# Nanobody substitutions against an ArsR family regulator

The target was a DNA-binding transcriptional regulator of the ArsR family, from Pseudomonadota.

Target sequence: MSFDAQRSLTGRQVDEAAGMFSALADPQRLRLLILLAGREASVTELAEAQGEKLSTVSVRLKVLHAARLVGRRREGKSILYHLADDHVLALVASAVEHACENH

Starting nanobody, numbered sequentially along the chain: QVQLVESGGGLVQPGGSLRLSCAASGFTIRYSIMTWVRQAPGKGPEWIAVISPFTVEDRTDSTKGRFTISRDNAKNTLYLQMTSLKPEDTALYYCAKIRIRGYRLDYRGPGTQVTVSS

Folding the sequences together gives this model.
Amino acid sequence: MSFDAQRSLTGRQVDEAAGMFSALADPQRLRLLILLAGREASVTELAEAQGEKLSTVSVRLKVLHAARLVGRRREGKSILYHLADDHVLALVASAVEHACENH
Amino acid sequence: QVQLVESGGGLVQPGGSLRLSCAASGFTIRYSIMTWVRQAPGKGPEWIAVISPFTVEDRTDSTKGRFTISRDNAKNTLYLQMTSLKPEDTALYYCAKIRIRGYRLDYRGPGTQVTVSS
Repeated sequence: MSFDAQRSLTGRQVDEAAGMFSALADPQRLRLLILLAGREASVTELAEAQGEKLSTVSVRLKVLHAARLVGRRREGKSILYHLADDHVLALVASAVEHACENH
Repeated sequence: QVQLVESGGGLVQPGGSLRLSCAASGFTIRYSIMTWVRQAPGKGPEWIAVISPFTVEDRTDSTKGRFTISRDNAKNTLYLQMTSLKPEDTALYYCAKIRIRGYRLDYRGPGTQVTVSS
């Protein structure tokens, strides 16, 4: 979503944006978004990458999905997760870049 | 307006090297997922490698170890360094921006021809 200074934000829109940041506030959920920045992945692939149980990673993906940070699509018999859109990629990349600067 | 323009292709002998460039405008490659894809006559498109803000991932074994994707964010330019070229590498090479939803090519350039022949 591009902010347009000629449009007012609703309270619901601010609440949705705050929810997205709240979902990002966990390092393990953030690492999932970073993994998904390079490719789509199944819960199994993500669990293997994190070295964690499927159920644990599935819960994290539910939180991210509810916050509209990830989407999913069916490919054959598999469900593949992906970042919701290019705005989410830019958000995560910018936040990580800022955190790596010397301040 | 999004634009991608490749350069650096040409005729090269087996064992040779080339560096392909992809100048991007209308968006910043810093926060994008970018790829190099090649298309040989009579074959489907082959994704060579993908670069994101965080990682680089090779996508095909036939070029792994010989081709390197990289970028210069300040110049908004994507690169493909090709070494140990083989006749089988002859193809049209193009860069593309990947749309994250659906993980598909969003924009692509017209490509640059690479021909590997004696």

All structures and binding changes described here were computed, not measured.

## Candidate 1: p.Pro53Leu

In the starting design, which served as the first reference, CDR2 residue Pro53 rested against target Leu89 and Ala93. With p.Pro53Leu, the binder was predicted to bind more loosely. The variant could not be placed reliably on the target, so its contacts were unknown. Proline's compact, rigid ring may have helped fit the loop against the target helix, and it was retained.

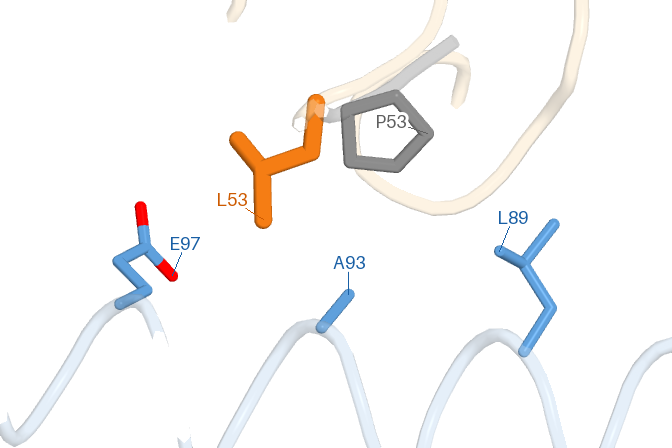
The p.Pro53Leu site, with the old side chain in gray, the new one in orange, and target Leu89, Ala93 and Glu97 in blue. The close-ups each come from a single predicted structure, whose polar contacts are dashed; only those that persist from model to model count as bonds in the text.

## Candidate 2: p.Phe54Tyr

Phe54 in CDR2 sat in a hydrophobic patch formed by the target's helical residues Ile34, Ala37, Val92, Ala93 and Val96. Once p.Phe54Tyr was made, the binder was expected to grip less tightly than the reference. No dependable binding geometry emerged. Tyrosine adds only a hydroxyl, which suggested that this patch had little tolerance for extra polarity or length. Phe54 stayed.

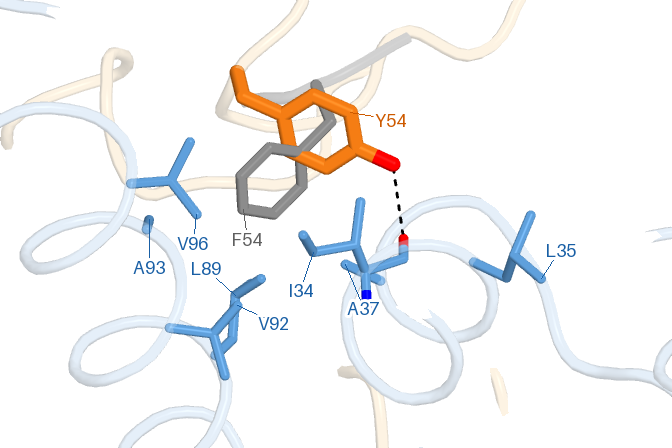
The p.Phe54Tyr site among target Ile34, Ala37, Val92, Ala93 and Val96.

## Candidate 3: p.Ser52Phe

Ser52 in CDR2 only grazed target Ala37. Under p.Ser52Phe, the modeled interface became weaker, and serine was kept. The variant's placement was uncertain, but a plausible explanation was that a phenyl ring needed more room than the gap beside Ala37 offered.

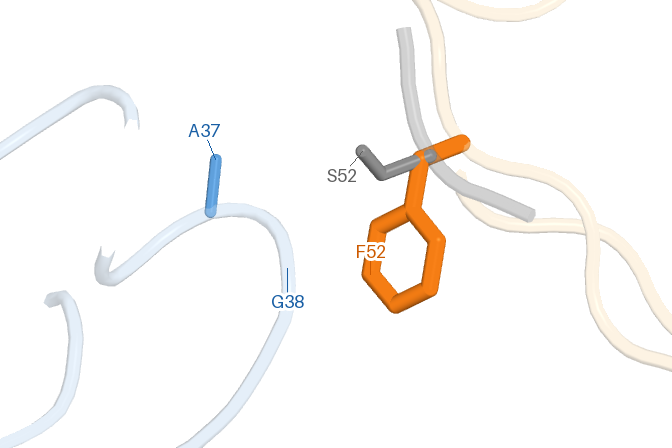
The p.Ser52Phe site beside target Ala37 and Gly38.

## Candidate 4: p.Ile100Ala

Ile100 in CDR3 lay against target Leu83, Asp85 and Asp86, and its backbone hydrogen-bonded to Asp86. The modeled complex suggested that p.Ile100Ala tightened binding greatly, and this candidate became the reference.

Ala100 kept the backbone bond and the packing against both aspartates, although it no longer packed against Leu83 in this model. Nearby, the backbone of binder Gly102 gained a hydrogen bond to target His82. The branched isoleucine had probably propped the loop away from the target, whereas a methyl group let the main chain settle.

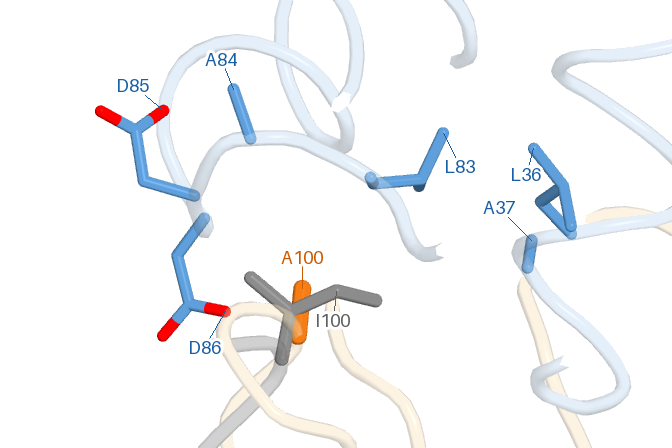
The p.Ile100Ala site with target Leu83, Ala84, Asp85 and Asp86.

## Candidate 5: p.Lys97His

Lys97 in CDR3 formed a salt bridge with target Asp86. With p.Lys97His, predicted binding was much like that of the reference, so lysine stayed. Histidine, shorter and mostly uncharged, made only marginal contact with Asp86. The salt bridge apparently contributed little on balance, as often happens when water competes for both charges.

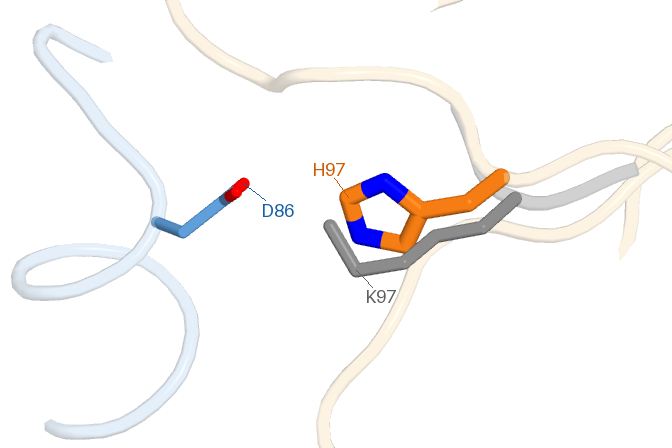
The p.Lys97His site opposite target Asp86.

## Candidate 6: p.Ser32Asp

Ser32 in CDR1 made a glancing contact with target Leu89. Once p.Ser32Asp was introduced, the computed grip was looser than that of the reference, and the substitution was dropped. Asp32 brushed Leu89 just as lightly, so the contacts did not explain the loss. A larger, charged group may have been costly so near a hydrophobic residue.

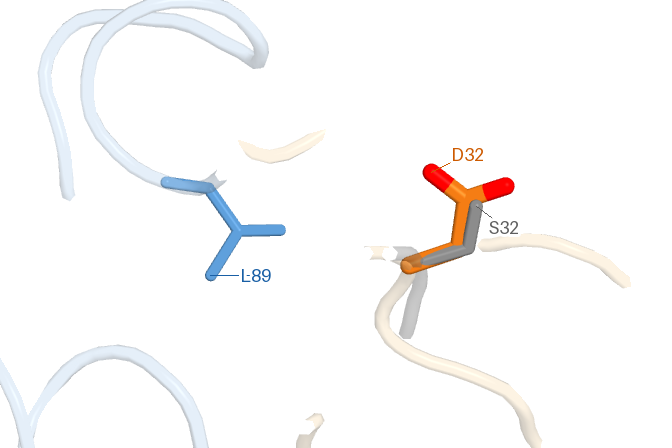
The p.Ser32Asp site near target Leu89.

## Candidate 7: p.Arg59Ser

Arg59 in CDR2 hydrogen-bonded to the backbone of Gly38, in a target loop. Under p.Arg59Ser, the interface was predicted to weaken. Ser59 had no persistent contact with the target, presumably because it was too short to span the distance that arginine had covered. Arg59 was retained.

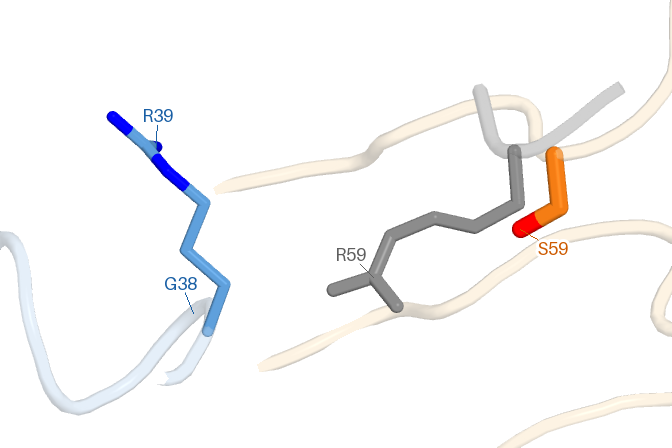
The p.Arg59Ser site with target Gly38 and Arg39.

## Candidate 8: p.Arg99Tyr

Arg99 in CDR3 only just reached target Asp86. The modeled complex indicated that p.Arg99Tyr left binding essentially unchanged, and the reference stood. Tyr99 did pack against Asp86, but an aromatic ring beside a carboxylate probably offered no more than the loosely placed positive charge it replaced.

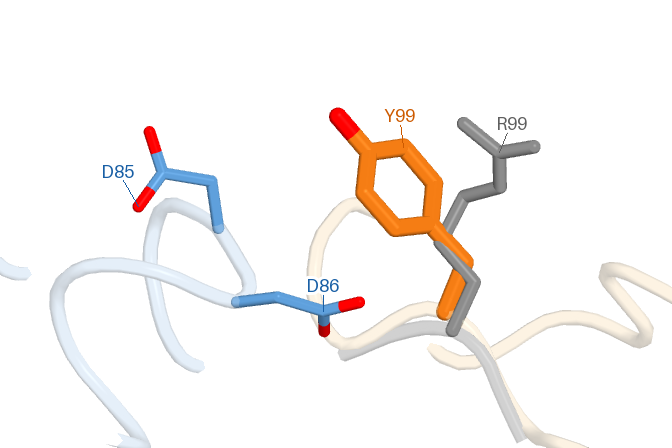
The p.Arg99Tyr site beside target Asp85 and Asp86.

## Candidate 9: p.Ser32Trp

This substitution put tryptophan in place of binder Ser32, which lightly touched target Leu89. Carrying p.Ser32Trp, the binder was predicted to bind more loosely, so serine remained. Trp32 lay against target Asp86, a new contact that brought no net benefit. Taken with the aspartate result, this suggested that the position suited a small, neutral side chain.

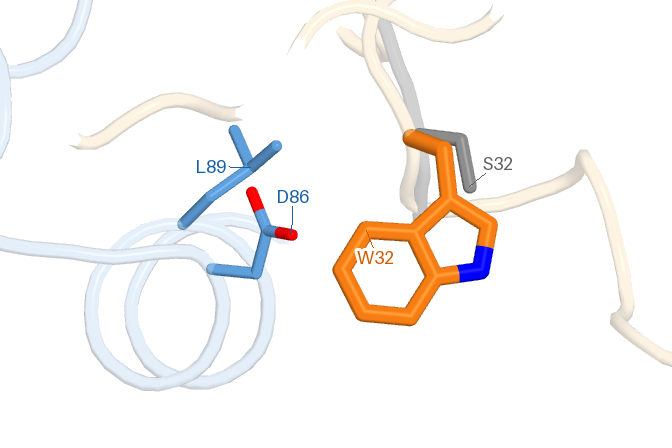
The p.Ser32Trp site with target Asp86 and Leu89.

## Candidate 10: p.Ser52Gly

In the current reference, binder Ser52 packed against target Ala37. Once p.Ser52Gly was made, the binder was expected to grip about as tightly as before, and the substitution was not adopted.

Gly52 only skimmed target Ala37 and Gly38. Elsewhere, binder Ile33 gained packing against Gly38, binder Pro53 met Ala37, and the backbone of binder Ala100 hydrogen-bonded to target His82. These adjustments may have offset the missing side chain, consistent with a tight space that accepted small residues but not phenylalanine.

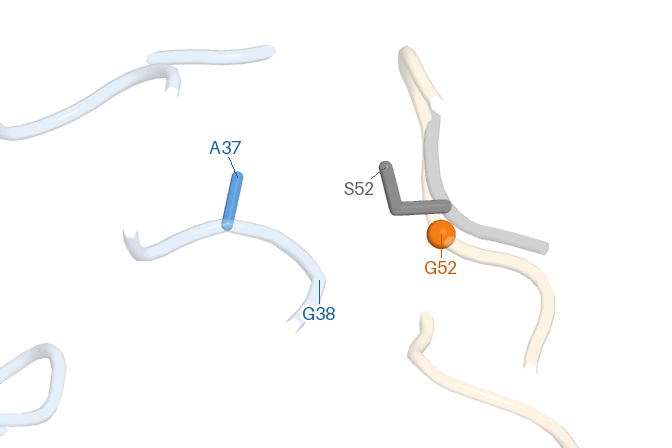
The p.Ser52Gly site beside target Ala37 and Gly38.

## Candidate 11: p.Tyr31Phe

Tyr31 in CDR1 lay along a target helix, covering Ala90, Ala93 and Ser94 and hydrogen-bonding to Glu97. Under p.Tyr31Phe, the predicted interface became neither stronger nor weaker, and tyrosine stayed. Phe31 preserved the packing without the hydrogen bond, which implied that the hydroxyl was dispensable as long as the ring remained.

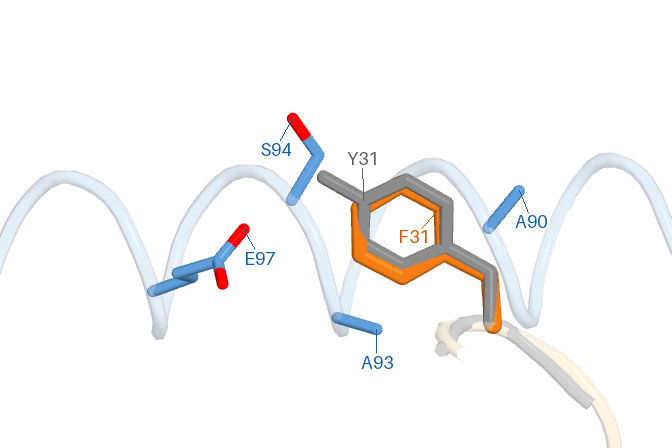
The p.Tyr31Phe site along target Ala90, Ala93, Ser94 and Glu97.

## Candidate 12: p.Ala100Tyr

Binder Ala100 nestled against target Asp85 and Asp86, with a backbone hydrogen bond to the latter. Modeling suggested that p.Ala100Tyr loosened binding severely, and alanine was kept. There was no trustworthy arrangement of the complex to inspect. As with isoleucine, side-chain bulk probably prevented CDR3 from seating properly.

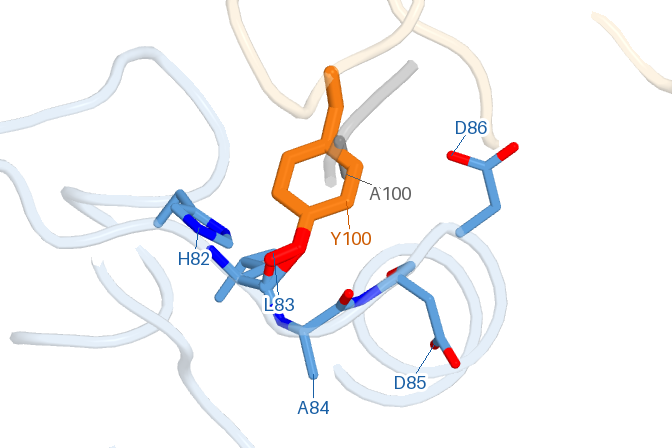
The p.Ala100Tyr site with the target stretch from His82 to Asp86.

## Candidate 13: p.Glu57Thr

Glu57 in CDR2 formed a salt bridge with target Arg39 in the reference. With p.Glu57Thr, the binder was computed to bind about equally well, and glutamate remained. Thr57 gave up the ion pair and scarcely reached target Gly38, so this salt bridge also appeared to add little.

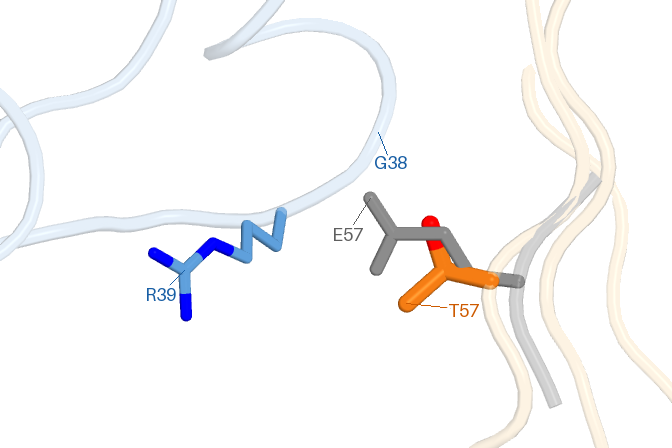
The p.Glu57Thr site near target Gly38 and Arg39.

## Candidate 14: p.Gly102Tyr

Gly102 in CDR3 met the target through a backbone hydrogen bond to His82. Once p.Gly102Tyr was made, the binder was predicted to grip more tightly, and this candidate became the reference, with Ala100 carried along.

Tyr102 preserved that bond and laid its side chain against Arg73 and His82 on the target's strands. Binder Tyr103 also gained a hydrogen bond to the backbone of target Ala37. Aromatic rings pair well with the flat groups of arginine and histidine, so the gain likely came from covering a surface that glycine had left unused.

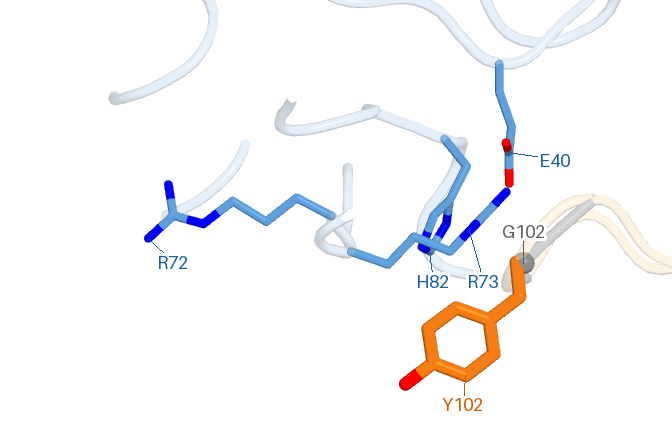
The p.Gly102Tyr site with target Glu40, Arg72, Arg73 and His82.

## Candidate 15: p.Ala100Phe

Binder Ala100 still contacted target Asp85 and Asp86 and held its backbone bond to Asp86. Under p.Ala100Phe, the modeled interface became much weaker, and the reference was unchanged.

Phe100 touched more of the target, spanning Leu83, Asp85, Asp86 and Leu89, but lost the backbone bond. Binder Phe54 gained packing against target Leu89, binder Arg101 met target His82, and the binder's Tyr102 backbone bonded to target Glu40. Meanwhile, binder Ile33, Ser52 and Glu57 lost their packing against target Leu89, Ala37 and Gly38, respectively. The ring seemed to have wedged the binder into a poorer overall fit.

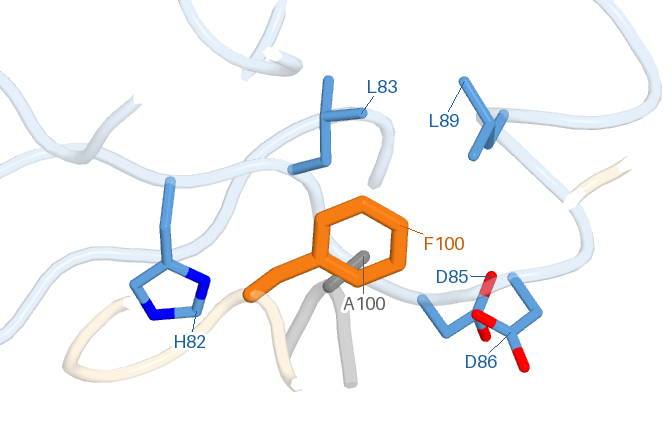
The p.Ala100Phe site among target Leu83, Asp85, Asp86 and Leu89.

## Candidate 16: p.Phe54Arg

Binder Phe54 still occupied the patch of target Ile34, Ala37, Val92, Ala93 and Val96. The prediction was that p.Phe54Arg loosened binding sharply relative to the reference, so phenylalanine stayed. The variant's position on the target was unresolved. Burying a charge among nonpolar side chains is costly, and together with the tyrosine result this pointed to a need for a fully hydrophobic residue.

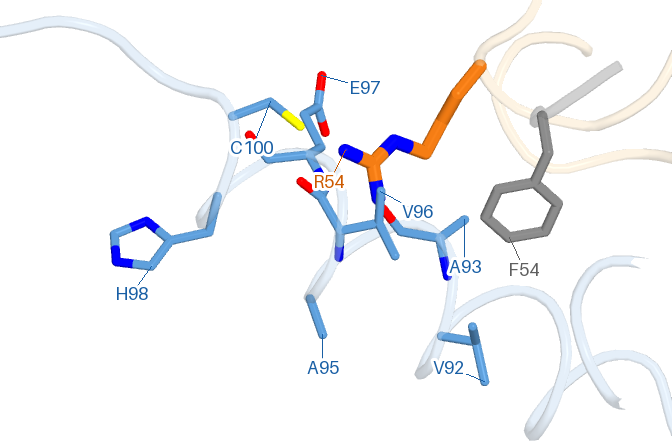
The p.Phe54Arg variant laid onto the earlier design's pose, with target Val92, Ala93, Val96 and Glu97.

## Candidate 17: p.Pro53Thr

Binder Pro53 contacted both Leu89 and Ala93 on the target helix. With p.Pro53Thr, the binder was expected to bind more loosely, and proline was retained. Thr53 held on to Ala93 but not Leu89, and binder Tyr103 lost its hydrogen bond to the backbone of target Ala37. Since hydrophobic leucine had also fared poorly, proline's shape and backbone constraint probably mattered more than hydrophobicity alone.

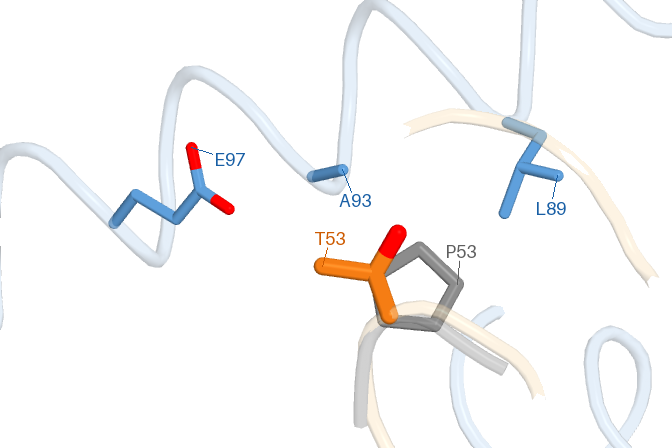
The p.Pro53Thr site with target Leu89, Ala93 and Glu97.

## Candidate 18: p.Ile29Phe

Ile29 in CDR1 had no consistent contact with the target. Once p.Ile29Phe was introduced, the predicted grip was tighter, and this candidate became the reference. Phe29 did not engage the target either, so the contacts offered no explanation. The ring may have packed within the nanobody and steadied the loop bearing Arg30 and Tyr31, but that remained conjecture.

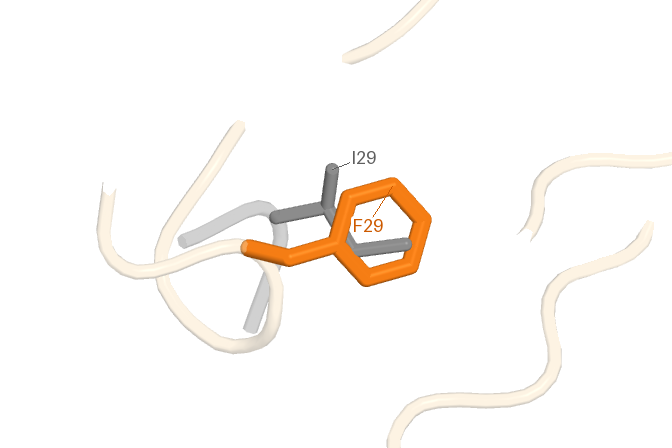
The p.Ile29Phe site, with no target residue close enough to be drawn.

## Candidate 19: p.Glu57Gln

Binder Glu57 remained in a salt bridge with target Arg39. Under p.Glu57Gln, the computed interface kept about the same strength, and the reference stood. Neutral Gln57 lost the ion pair and rested against target Gly38. Like threonine, it suggested that the negative charge was optional here.

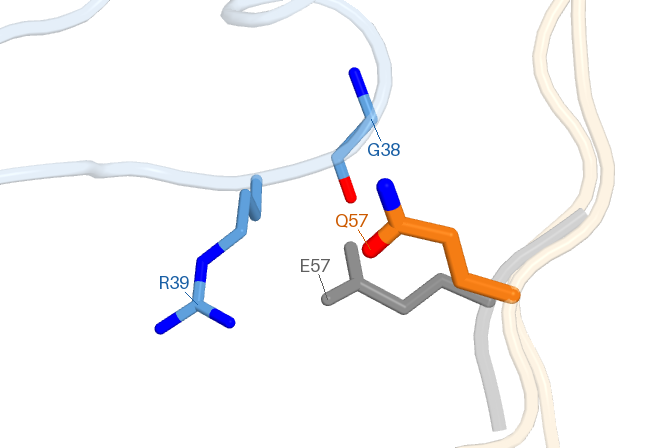
The p.Glu57Gln site beside target Gly38 and Arg39.

## The design with p.Ile29Phe + p.Ile100Ala + p.Gly102Tyr

The best design overall carried p.Ile29Phe + p.Ile100Ala + p.Gly102Tyr. It was predicted to bind far more tightly than the starting nanobody, and its interface was modeled with confidence.

Final sequence: QVQLVESGGGLVQPGGSLRLSCAASGFTFRYSIMTWVRQAPGKGPEWIAVISPFTVEDRTDSTKGRFTISRDNAKNTLYLQMTSLKPEDTALYYCAKIRARYYRLDYRGPGTQVTVSS

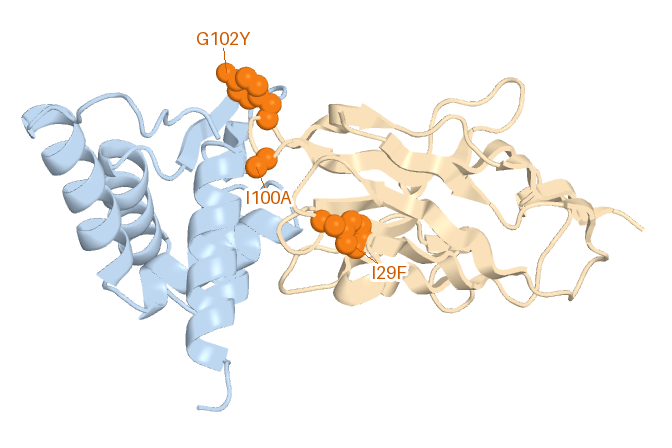
The whole final complex, with the target in pale blue, the binder in pale orange and the side chains of p.Ile29Phe + p.Ile100Ala + p.Gly102Tyr as orange spheres.

## What the predictions favored for this target

On the target's helices, the predictions favored closely fitted nonpolar groups: binder Phe54 in the patch around Ile34, Val92 and Val96, and Pro53 against Leu89 and Ala93. Either tyrosine or phenylalanine served at binder position 31. Phenylalanine was preferred to isoleucine at position 29, despite making no steady contact.

Along the target's loops and strands, the favored designs used hydrogen bonds involving backbone atoms. These went with a small alanine at binder position 100 beside target Asp86, a long arginine at 59 reaching target Gly38, and a tyrosine at 102 covering target Arg73 and His82. Binder Arg30, Ile33 and Tyr103 also sat in the interface, although their contributions were not tested.

The predictions disfavored bulk at binder positions 32, 52 and 100, an acid at 32, polar or charged groups at 54, and the loss of Pro53 or Arg59. The salt bridges from binder Glu57 and Lys97 could each be given up with little predicted effect. Extra contacts alone were a poor guide: a larger side chain appeared to help where there was room for it and the existing backbone bonds survived.